Swaps in an antibody Fv against a cold-shock protein

The target is a cold-shock protein from an Actinomycetota bacterium.

Target sequence: MGTFAATDAPFVEGVLSGLVVEFDSPAGLGYIDSVSGDRYLFHCIAIADGSREITVGQKVLFEIVMRFAKSEAWNIQKND

Starting Fv, numbered sequentially along each chain: VH: QVQLQESGPGLVAPSQSLSITCTVSGFSLTRYIVNWVRQPPGKGLEWLGMINLGGSTNYNSALKSRLSISKDNSKSQVFLKMNSLHTDDTARYYCARSVGYDLDYWGQGTTLTVSS VL: DIVLTQSPASLSASVGETVTITCRASGNLYDILAWYQQKQGKSPQLLVYSADNLEDGVPSRFSGSGSGTQYSLKINSLQPEDFGSYYCQHVLGIRFTFGGGTKLEIK

The two are predicted to dock like this:
């Protein structure tokens, strides 16, 4: 149990590999399945190249951020 | 401690250019988006633009032709440039961090006055 | 671009009252809606994210609600420190938009 400390990031360390399995273009929301079998929500604002579009089936590298106690994919990079 | 601090010229003449620097500490620019927001005296908040973790930018469409945002990750600095200033560009200018859809830490802001 | 219309533009209330501020959108926000508090002379501070989740450290007398195109911020039992301006905010894709603001003044 740590005390609340001033930290720079709610990131879980490590880069994950995964595949985009859903993308709702009007909402800008989708899901990535990691190679370990976990599913992560993402918003297109998290795509590192600045695109608001991503193709279902795209291989990606990504990080996990704990957004207010919930996990979400962040720093999503296309990994062809 | 997460901190953002804006530094700018204070007073600029019309038709000139603005340069404001946001210096950040306590987080990495390679993991967070930095946004620029302004607030004219007595008025609401207006989003100007952002630079993402990978260096890509996006801007308020009404101001896009006059704005440029860049950053230096190693110096923990984000730069806002605005050309062709008008008196109605007079405002308090903020930089603010995001890791998603919301702005969790804000600088104290710096005031720009555009006056002849 | 999405337009966010806040109402009322200004509101007077007494300590201990309950108030509700609304944010209406020109299109579906998919619950991607944040609320900010700005006290006189200070920077805005995040209160609510994703429509109804309180930011850490925000008193439980604040609550967000809504879906689709209509969202609300409710403040139960107003305290002296709650007076100031409130803004809603959305991001459509990669662009941020603020509502026009609501000024909450002590009666």
């Amino acid at each position: 149990m740590g005390t609340f400390a001033a930290t720079d990031a709610p990131f879980v360390e490590g880069v994950l590999s995964g595949l985009v399995v859903e993308f709702d273009s009007p909402a800008g929301l989708g899901y990535i399945d990691s190679v370990s079998g976990d599913r992560y929500l993402f918003h297109c604002i998290a795509i590192a190249d600045g695109s608001r579009e991503i193709t279902v089936g795209q291989k990606v590298l990504f990080e996990i951020v704990m957004r207010f106690a919930k996990s979400e994919a962040w720093n999503i990079q296309k990994n062809d | 401690q997460v901190q953002l601090q804006e530094s700018g010229p204070g007073l600029v003449a019309p038709s000139q250019s603005l340069s404001i620097t946001c210096t950040v500490s306590g987080f990495s620019l390679t993991r967070y988006i930095v946004n620029w927001v302004r607030q004219p005296p007595g008025k609401g908040l207006e989003w100007l633009g952002m630079i993402n973790l990978g260096g890509s930018t996006n801007y308020n469409s009404a101001l896009k032709s006059r704005l440029s945002i860049s950053k230096d990750n190693s110096k923990s600095q984000v730069f806002l440039k605005m050309n062709s200033l008008h008196t109605d560009d007079t405002a308090r200018y903020y930089c603010a961090r995001s890791v998603g859809y919301d702005l969790d830490y804000w600088g104290q802001g710096t005031t720009l006055t555009v006056s002849s | 671009d999405i337009v966010l219309t806040q109402s009322p533009a200004s509101l007077s209330a007494s300590v201990g009252e309950t108030v509700t501020i609304t944010c209406r959108a020109s299109g579906n926000l998919y619950d991607i809606l944040a609320w900010y508090q700005q006290k006189q002379g200070k920077s805005p501070q995040l209160l609510v994210y994703s429509a109804d989740n309180l930011e850490d450290g925000v008193p439980s007398r604040f609550s967000g609600s809504g879906s689709g195109t209509q969202y609300s911020l409710k403040i139960n039992s107003l305290q002296p420190e709650d007076f100031g301006s409130y803004y809603c905010q959305h991001v459509l894709g990669i662009r941020f938009t603020f509502g026009g603001g609501t000024k909450l003044e002590i009666k």

All structures and binding changes here are computed predictions, and none has been confirmed by measurement.

Trial 1 pairs heavy-chain S56V with light-chain Y30L. The serine, in CDR-H2, hydrogen-bonds to the backbone of target D49, and the tyrosine, in CDR-L1, rests on target P26 and A27. Predicted affinity worsens sharply, and no reliable pose emerges. Valine has no hydroxyl for that bond and leucine lacks a flat ring, so either swap could be responsible.

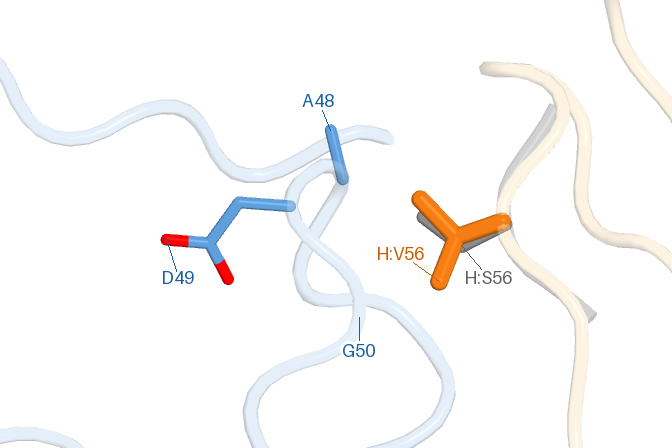
Heavy-chain S56V beside target A48, D49 and G50, with the old side chain gray, the new one orange and the target's residues blue. Here and below, any dashes link polar atoms that lie close in one sampled model; the text follows the consensus of the predictions, so the two can differ.

Trial 2 is light-chain Y30W/Y49R. Y30 lies against target P26 and A27, and framework residue Y49 against target F68. This variant is predicted to bind much worse, with its placement uncertain. Tryptophan may be too bulky, or arginine may be a poor substitute for a ring beside F68.

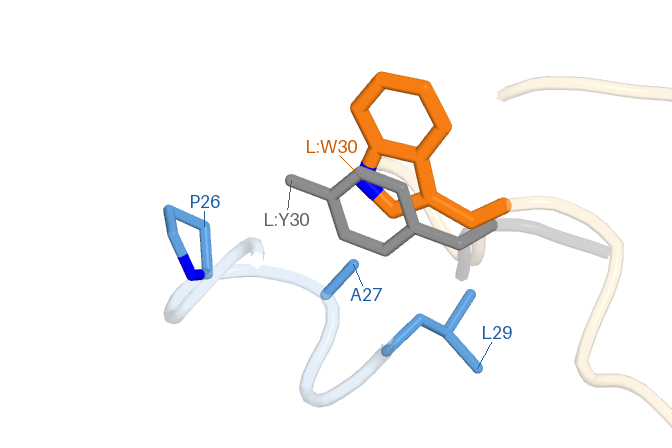
Light-chain Y30W, overlaid on the parent pose, with target P26, A27 and L29.

Trial 3 makes light-chain Y49W alone, replacing the tyrosine that meets target F68. Predicted binding after the swap is about the same. The tryptophan keeps F68 and also reaches target R67, which suggests room for a larger ring but little reward for it. The parent sequence keeps Y49.

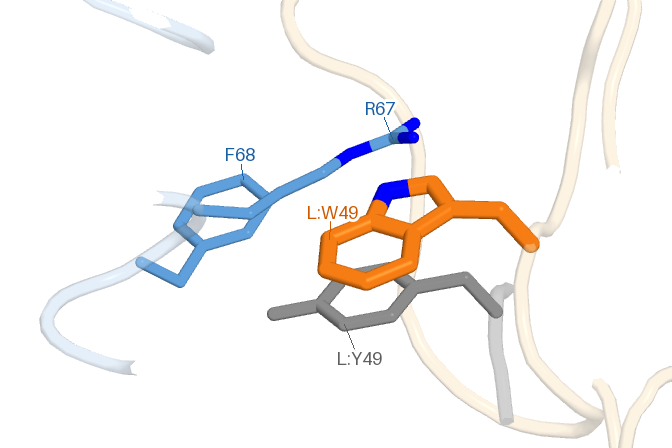
Light-chain Y49W with target R67 and F68.

Trial 4 is light-chain F96L, in CDR-L3, where the phenylalanine presses on target I45. The expected effect on affinity is detrimental, and the model finds no dependable pose. Leucine is still hydrophobic, so the ring's size and shape probably matter for covering I45.

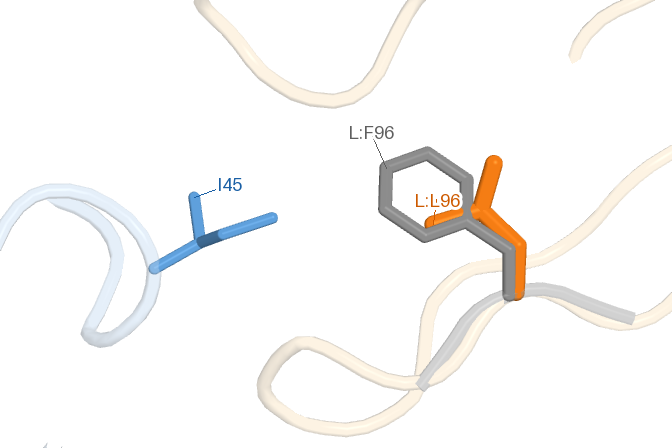
Light-chain F96L, overlaid on the parent pose, with target I45.

Trial 5 is heavy-chain R31G/D102L. R31, in CDR-H1, lies on target F11, forms salt bridges with E13 and E63, and makes a backbone hydrogen bond to W74. D102, in CDR-H3, pairs with target R67. Computed affinity falls steeply, and the complex has no trustworthy arrangement. Both charges disappear and glycine also gives up the packing on F11, but the costs cannot be separated.

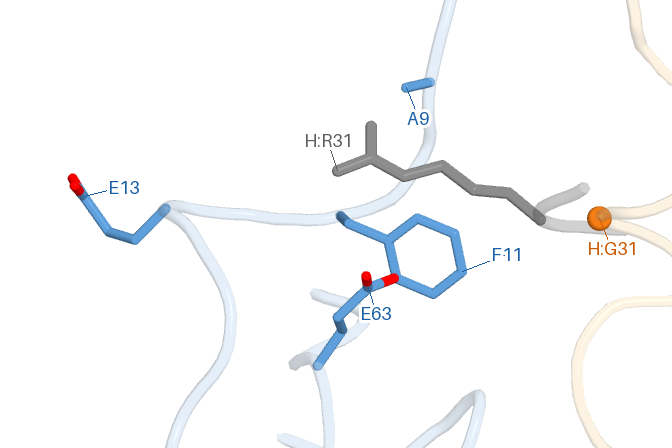
Heavy-chain R31G with target A9, F11, E13 and E63.

Trial 6 combines heavy-chain S98R, in CDR-H3, with light-chain E55D, in CDR-L2. The serine only grazes target W74, and the glutamate only grazes target F68. The modelled interface binds far worse and has no settled pose. Such light contacts explain little, though a long, charged arginine may not fit where serine did.

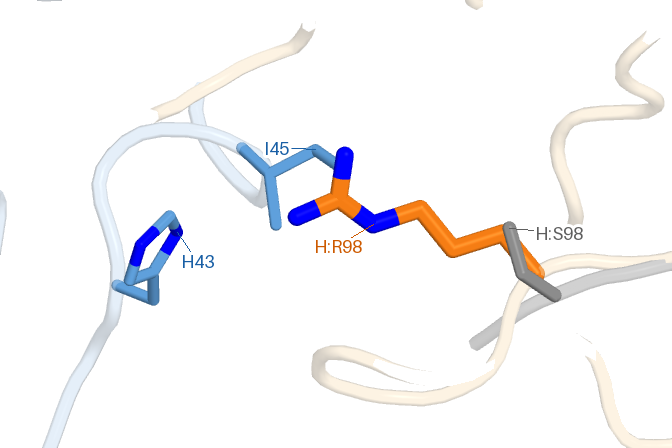
Heavy-chain S98R, overlaid on the parent pose, with target H43 and I45.

Trial 7 is heavy-chain L53N/S98I. L53, in CDR-H2, sits against target W74 and N75, while S98 just brushes W74. Binding is predicted to be much weaker, and no clear pose is found. Asparagine puts a polar amide where a hydrophobic side chain met the tryptophan, and branched isoleucine may crowd the loop.

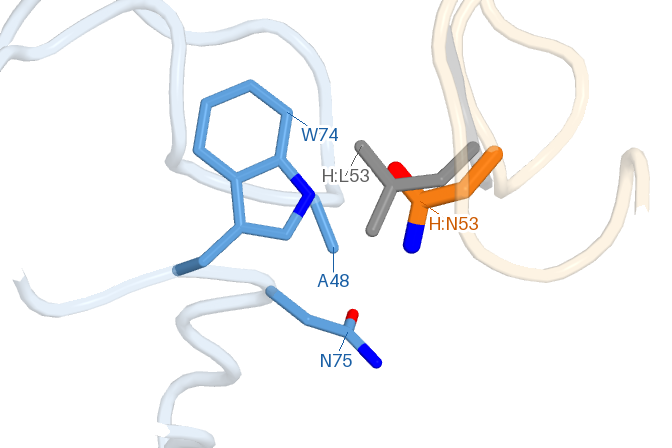
Heavy-chain L53N, overlaid on the parent pose, with target A48, W74 and N75.

Trial 8 joins heavy-chain S98F to light-chain I32V. S98 skims target W74, and I32, in CDR-L1, lightly touches target A27, L29 and H43. The predicted effect is strongly detrimental, again without a reliable pose. Every larger residue tried at heavy-chain 98 has fared badly, which suggests a tight space, although each came with a second swap.

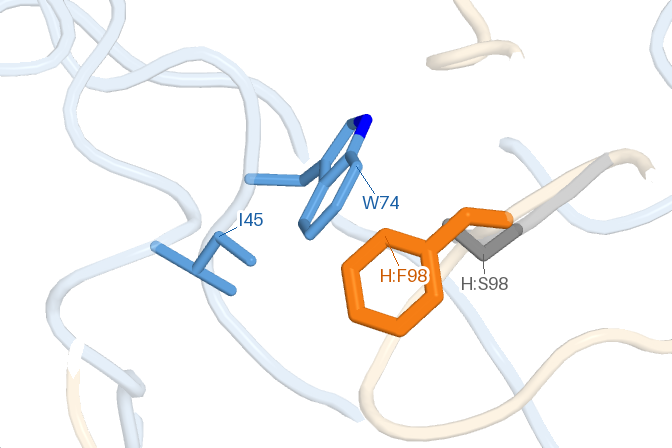
Heavy-chain S98F with target I45 and W74.

Trial 9 is heavy-chain F27Y, in CDR-H1, with light-chain S50Q, in CDR-L2. Neither original residue has a steady contact with the target. Predicted affinity is roughly maintained. The tyrosine stays out of contact and the glutamine only brushes target E72, apparently too little to matter. The parent sequence is still the starting one.

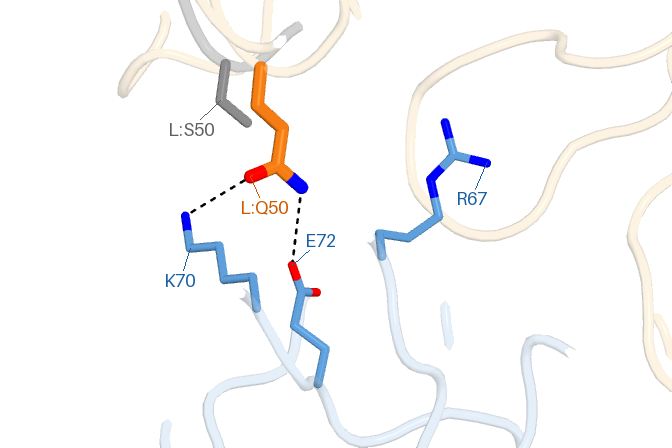
Light-chain S50Q with target R67, K70 and E72.

Trial 10 makes heavy-chain D102Y alone, replacing the aspartate that forms a salt bridge with target R67. This variant is predicted to bind better and becomes the parent sequence. The tyrosine lies against target F68. Heavy-chain V99 gains packing on target F11 and R67, and heavy-chain Y101 on target E72, while heavy-chain N52 loses its hydrogen bond to the target I47 backbone. Aromatic contact and a closer-fitting CDR-H3 seem to outweigh the lost charge pair. In trial 5, then, the trouble may have been R31G, or leucine's lack of a ring.

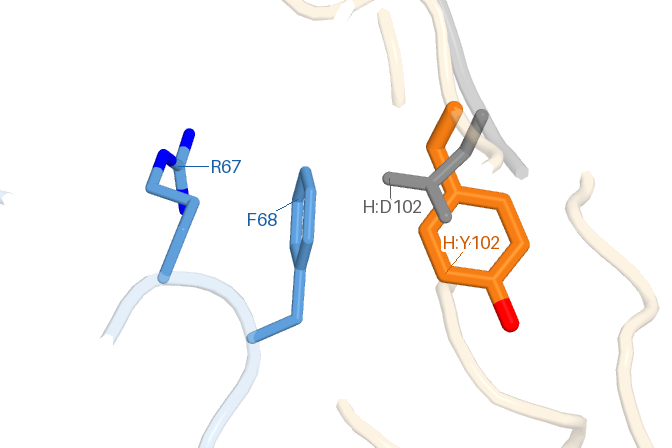
Heavy-chain D102Y with target R67 and F68.

Trial 11 is light-chain I94G, in CDR-L3, where the isoleucine contacts target I45 and R52. Computed binding after the swap is far weaker, and the pose is uncertain. Glycine probably leaves a gap over I45 and may also loosen the loop.

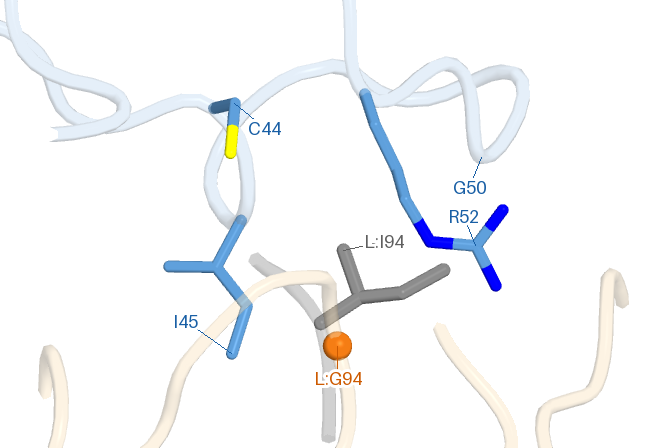
Light-chain I94G, overlaid on the parent pose, with target C44, I45, G50 and R52.

Trial 12 pairs heavy-chain G100L with light-chain N53D. The glycine, in CDR-H3, makes only slight contact with target I45 and W74, and the asparagine, in CDR-L2, has no steady contact. The expected effect on affinity is beneficial, and both swaps enter the parent sequence. The leucine nestles against target V65, E72 and W74, the aspartate stays out of contact, and light-chain Y30 loses target P26. Filling a largely hydrophobic space is a plausible reason, though neither swap is tested alone.

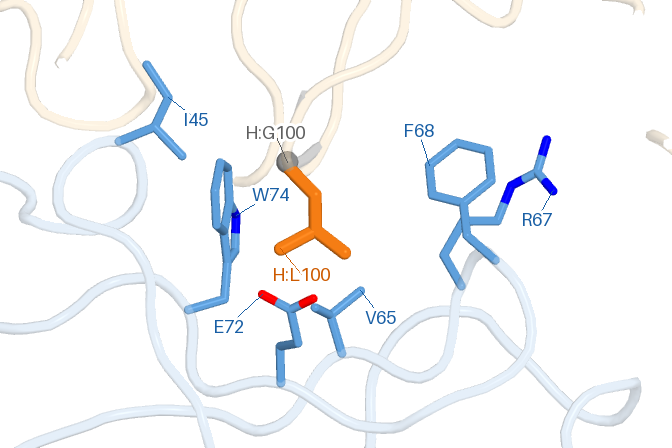
Heavy-chain G100L with target I45, V65, R67, F68, E72 and W74.

Trial 13 is heavy-chain L100N with light-chain I94P. L100 packs against target V65, E72 and W74, and I94 against target I45 and R52. Predicted affinity worsens greatly. The asparagine contacts target F68 instead, the proline hardly reaches I45, and heavy-chain Y101 loses I45 as well. Light-chain G93 gains a backbone hydrogen bond to target R52, which seems poor compensation for so much lost nonpolar contact.

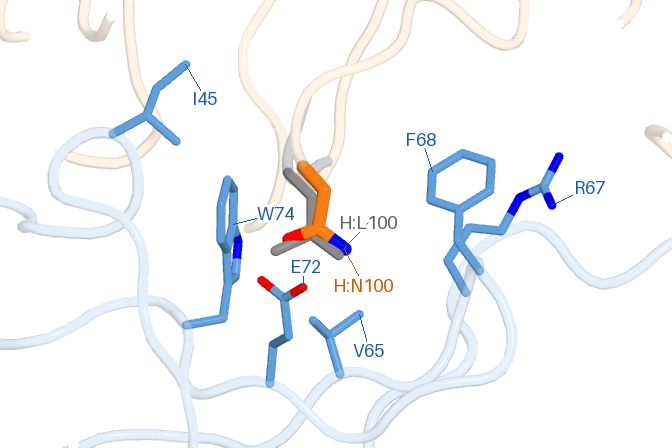
Heavy-chain L100N with target I45, V65, R67, F68, E72 and W74.

Trial 14 is light-chain D56E/I94L. D56, in CDR-L2, has no steady target contact, while I94 rests on target I45 and R52. The modelled interface binds better, and the parent sequence takes both swaps. The glutamate remains out of contact, and the leucine keeps I45 and R52 while adding target C44. Leucine branches farther from the backbone and may fit this surface better, but its contribution is not isolated.

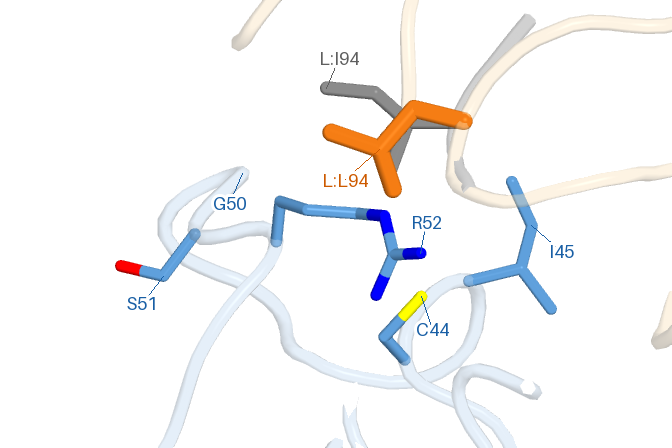
Light-chain I94L with target C44, I45, G50, S51 and R52.

Trial 15 is heavy-chain R31N/L100D. R31 now contacts target F11, pairs with E63 and makes its backbone hydrogen bond to W74, while L100 covers target V65, E72 and W74. Predicted binding is much weaker, with no dependable pose. Asparagine cannot form the salt bridge, and aspartate brings a negative charge to a hydrophobic site next to E72. Either could account for the drop.

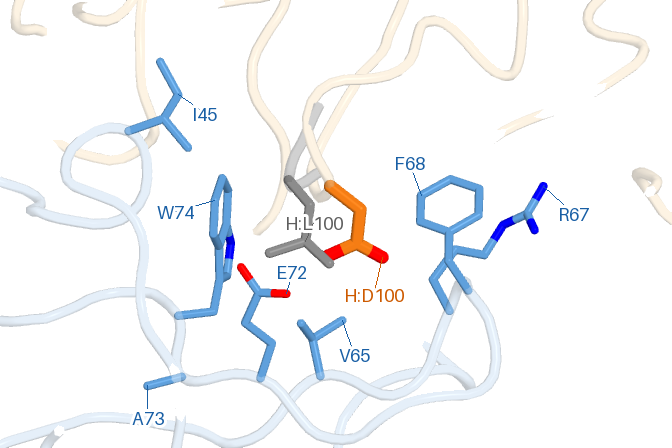
Heavy-chain L100D, overlaid on the parent pose, with target I45, V65, R67, F68, E72, A73 and W74.

Trial 16 combines heavy-chain Y101W with light-chain G93Y. Y101, in CDR-H3, lies against target H43, I45 and E72 and hydrogen-bonds to E72. G93, in CDR-L3, skirts target H43, C44, I45 and R52. The computed effect is severely detrimental, and the pose is unresolved. Tryptophan removes the hydroxyl that probably serves E72, and both swaps add bulk where there may be little room.

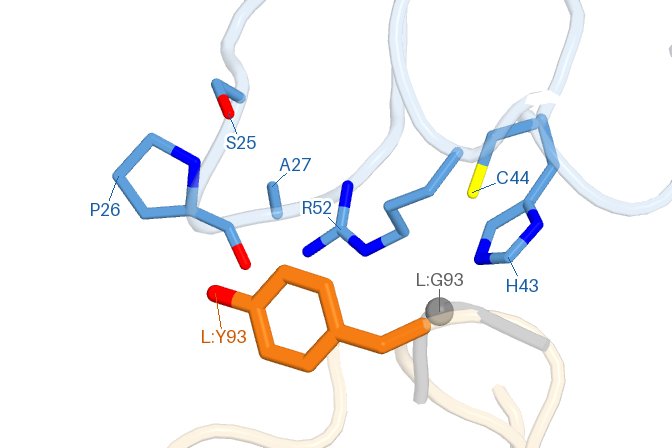
Light-chain G93Y, overlaid on the parent pose, with target S25, P26, A27, H43, C44 and R52.

The best design overall comes from trial 14 and carries heavy-chain G100L/D102Y and light-chain N53D/D56E/I94L. It is predicted to bind far better than the start, with a confidently modelled interface.

Final sequence: VH: QVQLQESGPGLVAPSQSLSITCTVSGFSLTRYIVNWVRQPPGKGLEWLGMINLGGSTNYNSALKSRLSISKDNSKSQVFLKMNSLHTDDTARYYCARSVLYYLDYWGQGTTLTVSS VL: DIVLTQSPASLSASVGETVTITCRASGNLYDILAWYQQKQGKSPQLLVYSADDLEEGVPSRFSGSGSGTQYSLKINSLQPEDFGSYYCQHVLGLRFTFGGGTKLEIK

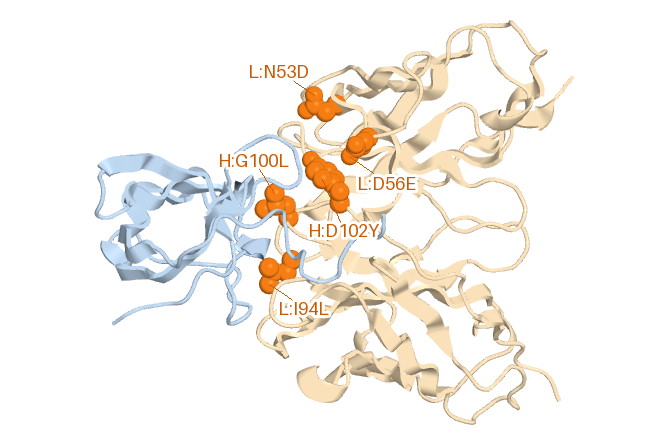
The whole final complex, with the target pale blue, the binder pale orange and side chains that differ from the start as orange spheres.

The predictions favor hydrophobic coverage of target I45, V65 and W74. Heavy-chain I33, L53, V99 and L100 supply it around W74, while light-chain L94 and F96 help cover I45. They favor aromatic rings at heavy-chain 102 and light-chain 49 against target F68, tyrosine at heavy-chain 101 for target H43, I45 and E72, and tyrosine at light-chain 30 beside target A27 and L29.

Polar contacts complete the modelled interface. Heavy-chain R31 pairs with target E63 and joins heavy-chain Y32 on target F11, and heavy-chain N52 and S56 bond to the target backbone from I47 to D49. Heavy-chain D104 and light-chain E55 form salt bridges with target R67, although heavy-chain R97 leaves a like charge close by.

The predictions disfavor shrinking light-chain 94 or 96, each shown by a single swap. On the weaker evidence of paired swaps, they also argue against polar residues at heavy-chain 53 or 100, losing heavy-chain R31, and adding bulk at heavy-chain 98, heavy-chain 101 or light-chain 93.